# Varying a minibinder against a 16S rRNA methyltransferase

The target is 16S rRNA (Guanine966-N2)-methyltransferase from Negativicoccus.

Target sequence: MRIIGGTRRGHKLAAPKGMATRPTQDRVREAIFNTLVNIGLLETRVLDLYAGTGAMALEALSRGAEFACAVDEKTAAVIRQNAEVCDFSSQIEVREQRVESALANLPQNQPFDYVFLDPPYQRGLVEPVLRELLRARLVQPTSVVVVEQAREESLEIPKGYRLWRQKHYGGTMVTYLVVEREEG

Starting binder sequence: MSAARREILRDLFMYALAVFGRMSGATGDTPEELFEEFIRRYESDPAVREEAKAVFAEYRAVILARSQ

In silico complex, binder last:
């Protein structure tokens, strides 16, 4: 697993002990960031939920994001190690906690421009997190939430979001949601 | 600012200039000269940085409004 583009392209990322290496993760991440580059990553704040190795957060920083917050209850040490290898330790906050707790404790009204959401498949975790992001004011109308799910998994898009783009990469479905403006 | 980050900022500045046109009334001999002045001020002036972030956000909103 490695950074695909940007200022730290080619840097290798460590995986948690016992974590299976999946070459398709690099391919999916590359496809996602090819899309996001066209939208713009420079000077953005990004939130990486269920961050794993931190690859999504670190890729965003490599491509010009200003700040990342990575949340994972199990892999925080690996994320910090990878951030140090990429020389991003001063631009990333790593939270070793459950996603639900992080969403409750993150500063309200400090929105992220991009949120990456890749929870354990088929656990019903996507829609509650999407609703909490809105309630806690962690996103705003210019924000994009990128959701990774199993290809066969359905997604009920909560009120307050608009579907912008959806792509399939093998067994993975990637959905790009844009936060809607509040009604006047 | 690293050379790589400078290049990312330059690409976004040039694209924003092309999409939104020039900043009204700005005199400049070339887009590169305008960028050089912009980047110098961007590094030294927090107000210029905040204004640039707002412009970048407006650019993102335009992109996101486009149909697939």
């Amino acid at each position: 697993m490695r950074i695909i583009g940007g200022t730290r392209r080619g840097h290798k990322l460590a995986a948690p002990k016992g974590m299976a290496t999946r070459p398709t993760q690099d391919r999916v991440r590359e496809a996602i960031f090819n899309t996001l580059v066209n939208i713009g990553l420079l000077e953005t704040r990004v939130l990486d939920l269920y961050a794993g190795t931190g690859a999504m957060a670190l890729e965003a920083l490599s491509r010009g994001a200003e700040f990342a917050c990575a949340v994972d209850e199990k892999t925080a040490a690996v994320i910090r190690q990878n951030a140090e290898v990429c020389d991003f330790s001063s631009q990333i906050e790593v939270r070793e906690q459950r996603v639900e707790s992080a969403l409750a404790n993150l500063p309200q009204n400090q929105p992220f421009d991009y949120v990456f959401l890749d929870p354990p498949y088929q656990r019903g975790l996507v829609e509650p997190v999407l609703r909490e992001l809105l309630r806690a004011r962690l996103v705003q109308p210019t924000s994009v939430v990128v959701v990774e799910q199993a290809r066969e998994e359905s997604l009920e898009i909560p009120k307050g979001y608009r579907l912008w783009r959806q792509k399939h990469y093998g067994g993975t479905m990637v959905t790009y949601l844009v936060v809607e403006r509040e009604e006047g | 600012m690293s050379a790589a980050r400078r290049e990312i900022l330059r690409d976004l500045f040039m694209y924003a200039l092309a999409v939104f046109g020039r900043m009204s009334g700005a005199t400049g001999d070339t887009p590169e000269e305008l960028f050089e002045e912009f980047i110098r001020r961007y590094e030294s002036d927090p107000a210029v940085r905040e204004e640039a972030k707002a412009v970048f956000a407006e650019y993102r909103a335009v992109i996101l409004a486009r149909s697939q």

Every structure and outcome here is a computed prediction, with no binding measurements behind it.

## 1. K53→F/Y59→L

Both mutations lie in helix 3 of the starting binder, the first reference. K53 rests against target E43 and forms a salt bridge with target E66, while Y59 hydrogen-bonds to the backbone of target N38.

The modelled interface deteriorates, so the reference stays. The variant cannot be placed on the target with confidence. Neither new side chain can make its predecessor's polar bond, and either loss could be responsible.

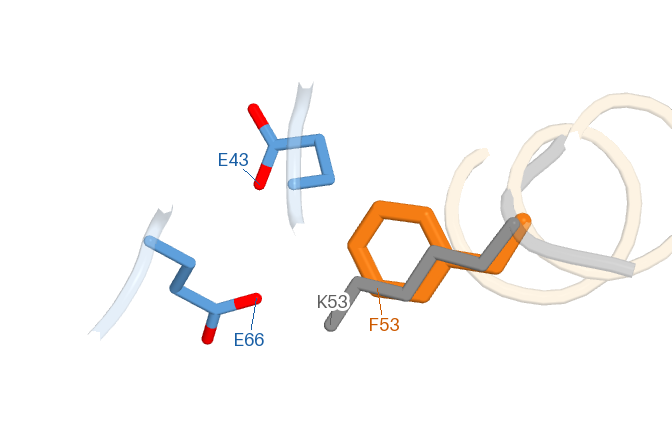
K53→F near target E43 and E66, with the old side chain gray, the new one orange and target residues blue. In every panel, a dashed line is a polar contact in that particular model; the text counts only contacts that most of the models share.

## 2. R60→H

In binder helix 3, R60 lies against target I39 and pairs its charge with target D113.

Computed binding goes down, and no reliable binding position emerges. Histidine is shorter and mostly neutral, so it probably cannot maintain the salt bridge.

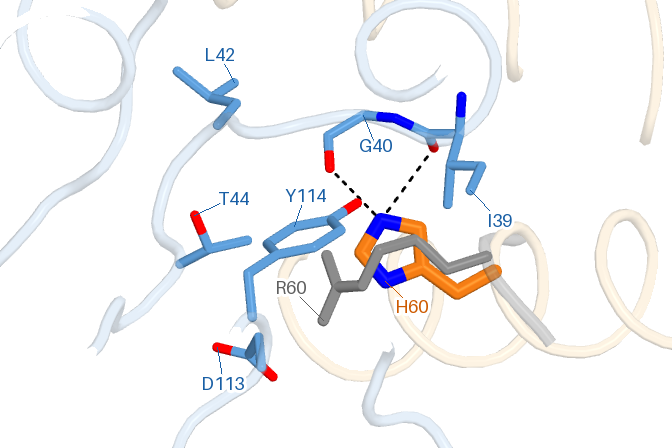
R60→H beside target I39, T44, D113 and Y114.

## 3. Y15→R

Y15, in binder helix 1, has no consistent contact with the target.

The modelled interface improves greatly, and this variant becomes the reference. R15 lies against target N38 and hydrogen-bonds to it, while binder Y59 gains contact with target I39. Arginine's long, flexible side chain probably brings hydrogen-bond donors to a polar site that tyrosine leaves unused.

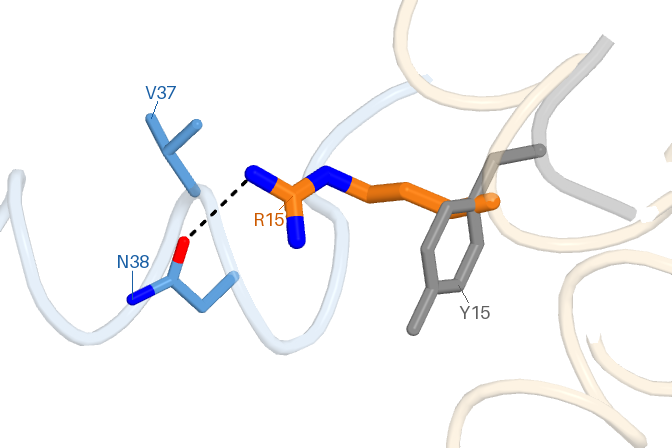
Y15→R beside target V37 and N38.

## 4. I8→L/V19→H

Both positions belong to binder helix 1. I8 touches target R63, whereas V19 has no regular partner on the target.

Computed binding goes down relative to the reference. L8 touches target L42 and R63, and H19 remains unengaged. Despite some gains elsewhere, binder F56 loses target L42, and binder Y59 loses target N38 and I39. Poorer seating of helix 3 may be the cause, but neither mutation can be singled out.

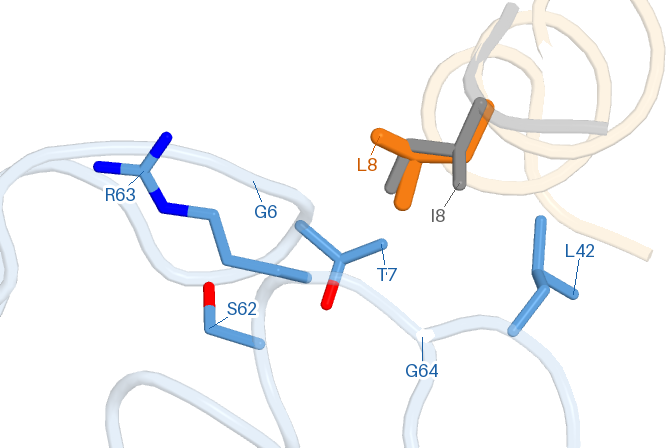
I8→L among target T7, L42 and R63.

## 5. F56→V

The ring of F56, in binder helix 3, sits against target L42.

The modelled interface deteriorates sharply. V56 still touches target L42, and binder R60 even adds contacts with target D113, Y114 and T142, so the contacts do not explain the drop. Valine may fill the space less well, and its branching near the backbone is generally unfavorable in helices.

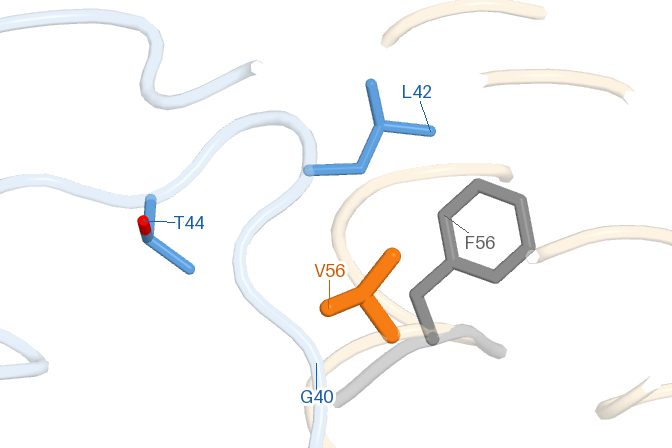
F56→V near target G40, L42 and T44.

## 6. I8→Y

This mutation puts an aromatic ring where binder I8 meets target R63.

Computed binding goes down. Y8 touches target G6, V37 and R63 and hydrogen-bonds to the backbone of that glycine. Other contacts shift: binder L12 and F56 lose target L42, and binder L64 loses target I39. The larger residue seems to gain its contacts at the expense of hydrophobic packing elsewhere.

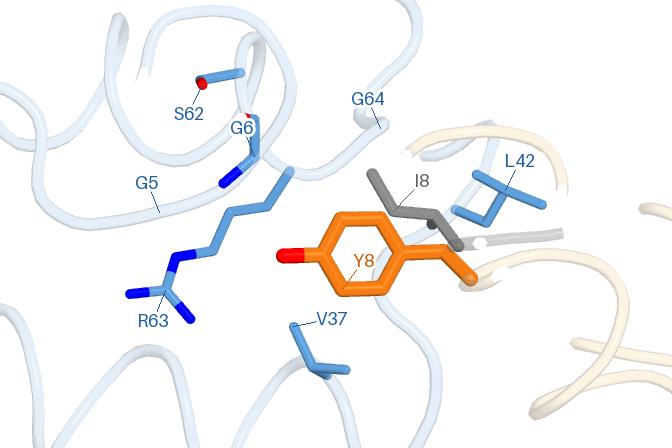
I8→Y among target G6, V37, L42 and R63.

## 7. L12→F

L12, in binder helix 1, makes a hydrophobic contact with target L42.

With phenylalanine here, the modelled interface deteriorates. F12 keeps that contact, but binder R15 and Y59 lose their hydrogen bonds to target N38, with R15 bonding to the backbone of target V37 instead. The ring's bulk may disturb these polar neighbors.

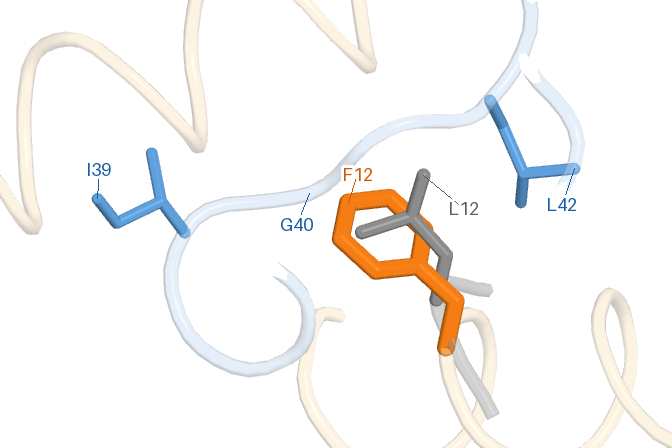
L12→F beside target I39, G40 and L42.

## 8. I8→L/L64→I

Binder I8 touches target R63. L64, in binder helix 3, nestles among target I39, T142, V144, W164 and V178 and makes backbone hydrogen bonds to target R162 and W164.

Computed binding goes down for the pair. L8 retains target R63, but I64 loses target T142 and V144 along with the backbone bonds. Isoleucine's different branching probably suits this patch less well, although this variant cannot separate the two mutations.

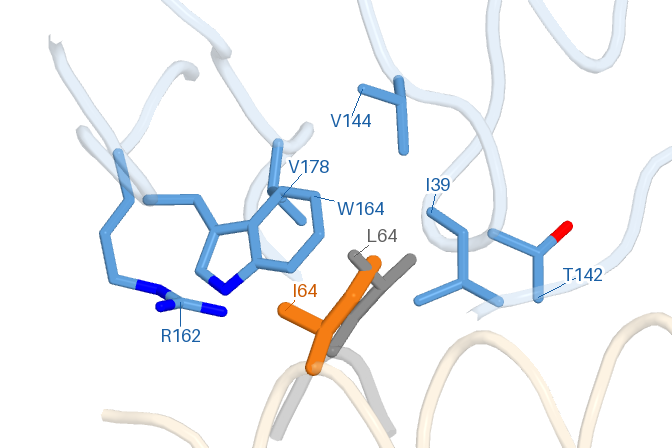
L64→I among target I39, T142, V144, R162, W164 and V178.

## 9. L12→R/L34→K

Two binder leucines become positively charged. L12 contacts target L42, while L34, in helix 2, has no lasting target contact.

Computed binding goes up, and both mutations join Y15→R in the new reference. R12 lies along target G40 and L42 and hydrogen-bonds to the backbone of target V37 and I39. Binder I8 gains target L42 and binder R60 gains target T44, though binder Y59 loses its contacts and R15 keeps only its hydrogen bond.

Arginine plausibly preserves nonpolar contact through its stem while its tip reaches backbone carbonyls. K34 stays unengaged, making R12 the likelier contributor, but neither mutation is tested alone.

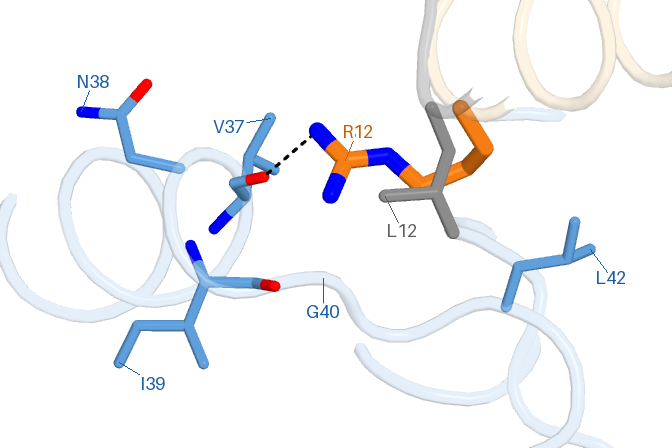
L12→R alongside target V37, N38, I39, G40 and L42.

## 10. R15→H

In the new reference, binder R15 hydrogen-bonds to target N38.

The modelled interface deteriorates. Like the original tyrosine, H15 finds no stable partner. Both rings can form hydrogen bonds, which suggests that arginine's advantage lies in its reach, flexibility or charge.

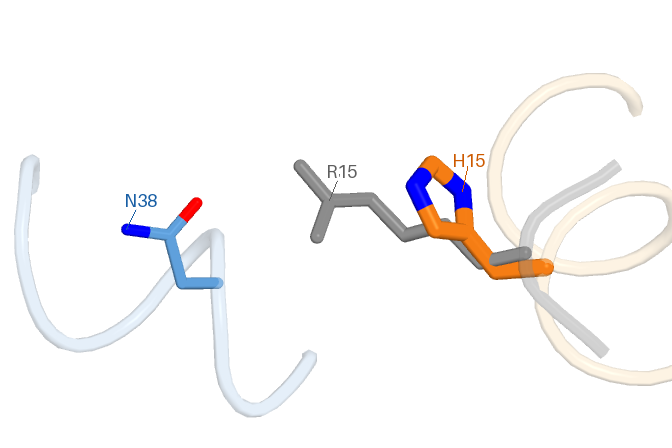
R15→H near target N38.

## 11. I8→W

Binder I8, now touching target L42 and R63, is exchanged for the largest side chain.

Computed binding goes down. W8 adds target T7 and G64, yet binder A4, F56 and R60 lose target T7, L42 and T44, respectively. As with tyrosine, a large ring here appears to unseat other parts of the binder.

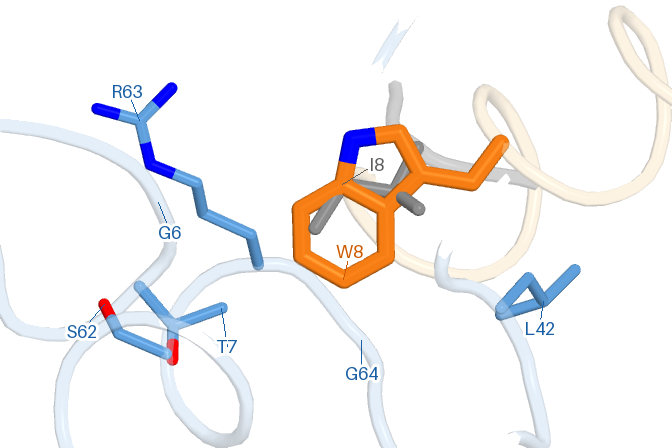
I8→W among target T7, L42, R63 and G64.

## 12. Y42→F/L64→D

Y42, in binder helix 2, hydrogen-bonds to target E43. Binder L64 sits among target I39, T142, V144 and W164.

The modelled interface deteriorates severely, and the binder docks differently. Neither new residue holds a target contact. Phenylalanine lacks the bonding hydroxyl, and aspartate brings charge to a largely nonpolar patch, so both may contribute.

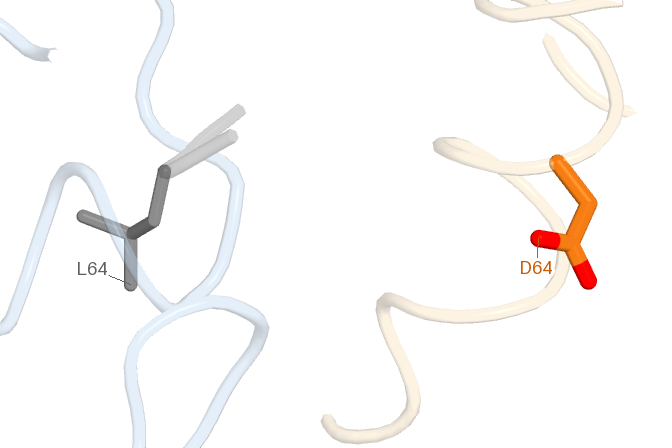
L64→D, with the reference binder overlaid on the variant's pose and no target residue near enough to draw.

## 13. R60→A

Binder R60 contacts target I39 and T44 and forms a salt bridge with target D113.

Trimming it makes computed binding go down. A60 retains only target I39. Together with the histidine variant, this suggests that the position needs a long, positively charged side chain.

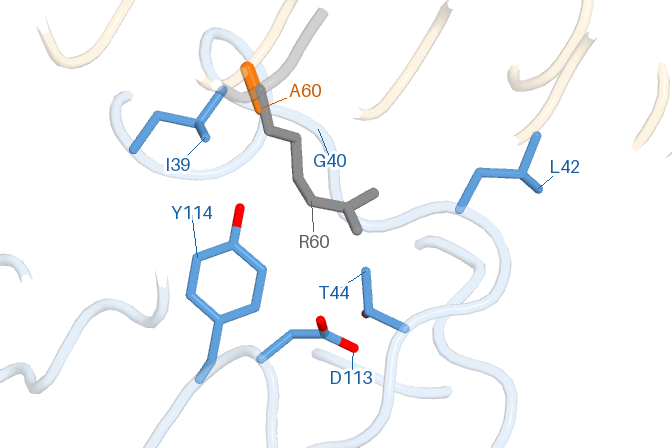
R60→A near target I39, T44 and D113.

## 14. S2→A/R49→L

S2, in the binder's N-terminal loop, only grazes target T7. R49, in binder helix 3, forms a salt bridge with target E43.

Computed binding goes down steeply. Neither replacement engages the target, and binder R60 loses target T44. The missing salt bridge is the more plausible cause, although a contribution from S2→A cannot be excluded.

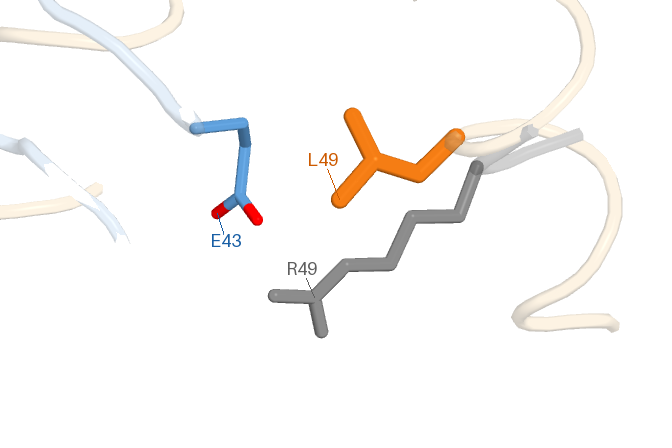
R49→L near target E43.

## 15. L64→Y

Here binder L64 changes alone, at its site against target I39, T142, V144 and W164.

The modelled interface deteriorates markedly, leaving the binder's placement too uncertain to assign contacts. Tyrosine may be too long and rigid for the space leucine occupies.

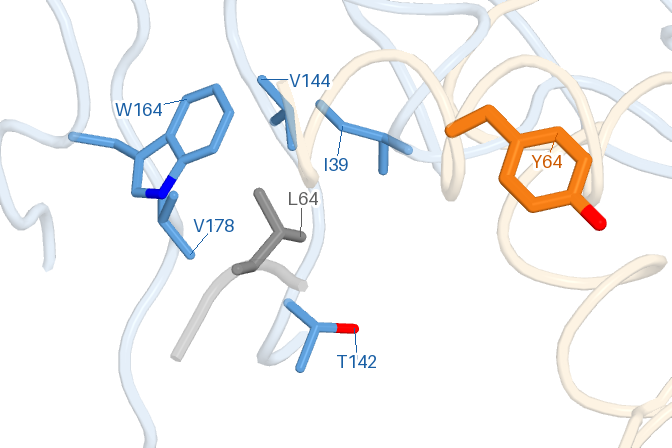
L64→Y, with the variant overlaid on the reference pose, beside target I39, T142, V144, W164 and V178.

## 16. I8→V/F56→L

Both mutations shrink binder side chains that touch target L42, with I8 also meeting target R63.

By a wide margin, computed binding goes down. V8 no longer holds onto the target, and L56 only brushes target L42. Binder A4, R12 and R15 also lose their links to target T7, G40 and N38, respectively. The smaller residues probably leave the interface underfilled, though their separate effects are unknown.

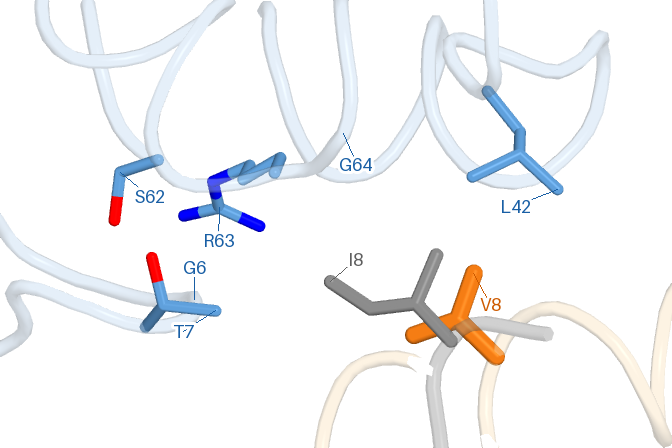
I8→V near target T7, L42 and R63.

## 17. L64→I

This mutation returns without I8→L, on the current reference. Binder L64 touches target I39, T142, V144 and W164, with backbone hydrogen bonds to target R162 and W164.

The modelled interface deteriorates greatly. I64 contacts target I39, W164 and V178, but again loses target T142, V144 and the backbone bonds. Binder helix 1 also sheds contacts, and gains such as a salt bridge from binder E58 to target R181 do not compensate. Since leucine and isoleucine are the same size, shape is the likely explanation.

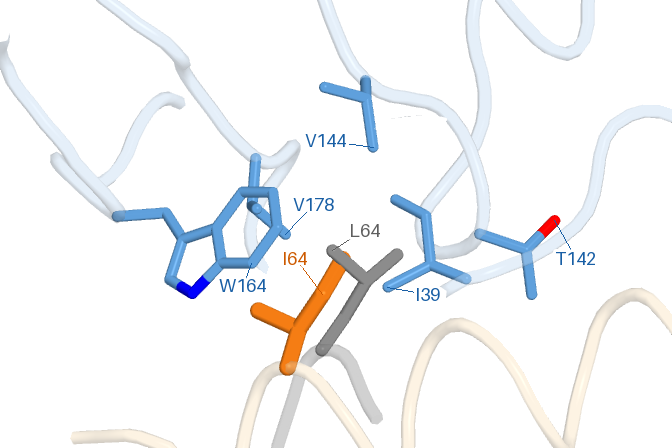
L64→I among target I39, T142, V144, W164 and V178.

## The final design and what the predictions favor

The best design is variant 9, carrying L12→R/Y15→R/L34→K. Its computed binding is far above that of the start, and its interface is predicted with confidence.

Final binder sequence: MSAARREILRDRFMRALAVFGRMSGATGDTPEEKFEEFIRRYESDPAVREEAKAVFAEYRAVILARSQ

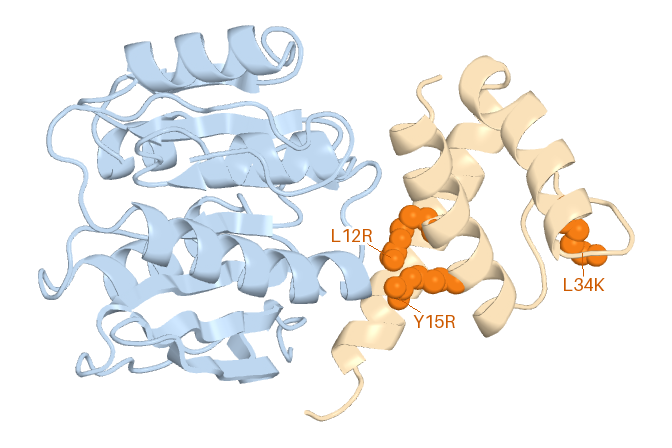
The final complex, with the target pale blue, the binder pale orange and the side chains that differ from the start as orange spheres.

The predictions favor closely fitted hydrophobic side chains on the binder: isoleucine at 8 against target L42 and R63, phenylalanine at 56 against target L42, and leucine at 64 among target I39, T142, V144 and W164.

Around these, they favor long, positively charged side chains. Binder R15 reaches target N38, and binder R60 pairs with target D113. Evidence from paired mutations also supports binder R12 along the backbone of target V37 and I39, binder Y42 and R49 at target E43, and binder K53 at target E66.

The models disfavor large rings at binder positions 8 and 12, shorter residues at 15 and 60, and smaller ones at 56. Every replacement tried for binder L64 fares worse, even isoleucine. Against this target, an added contact is worth judging by what it costs across the rest of the modelled interface.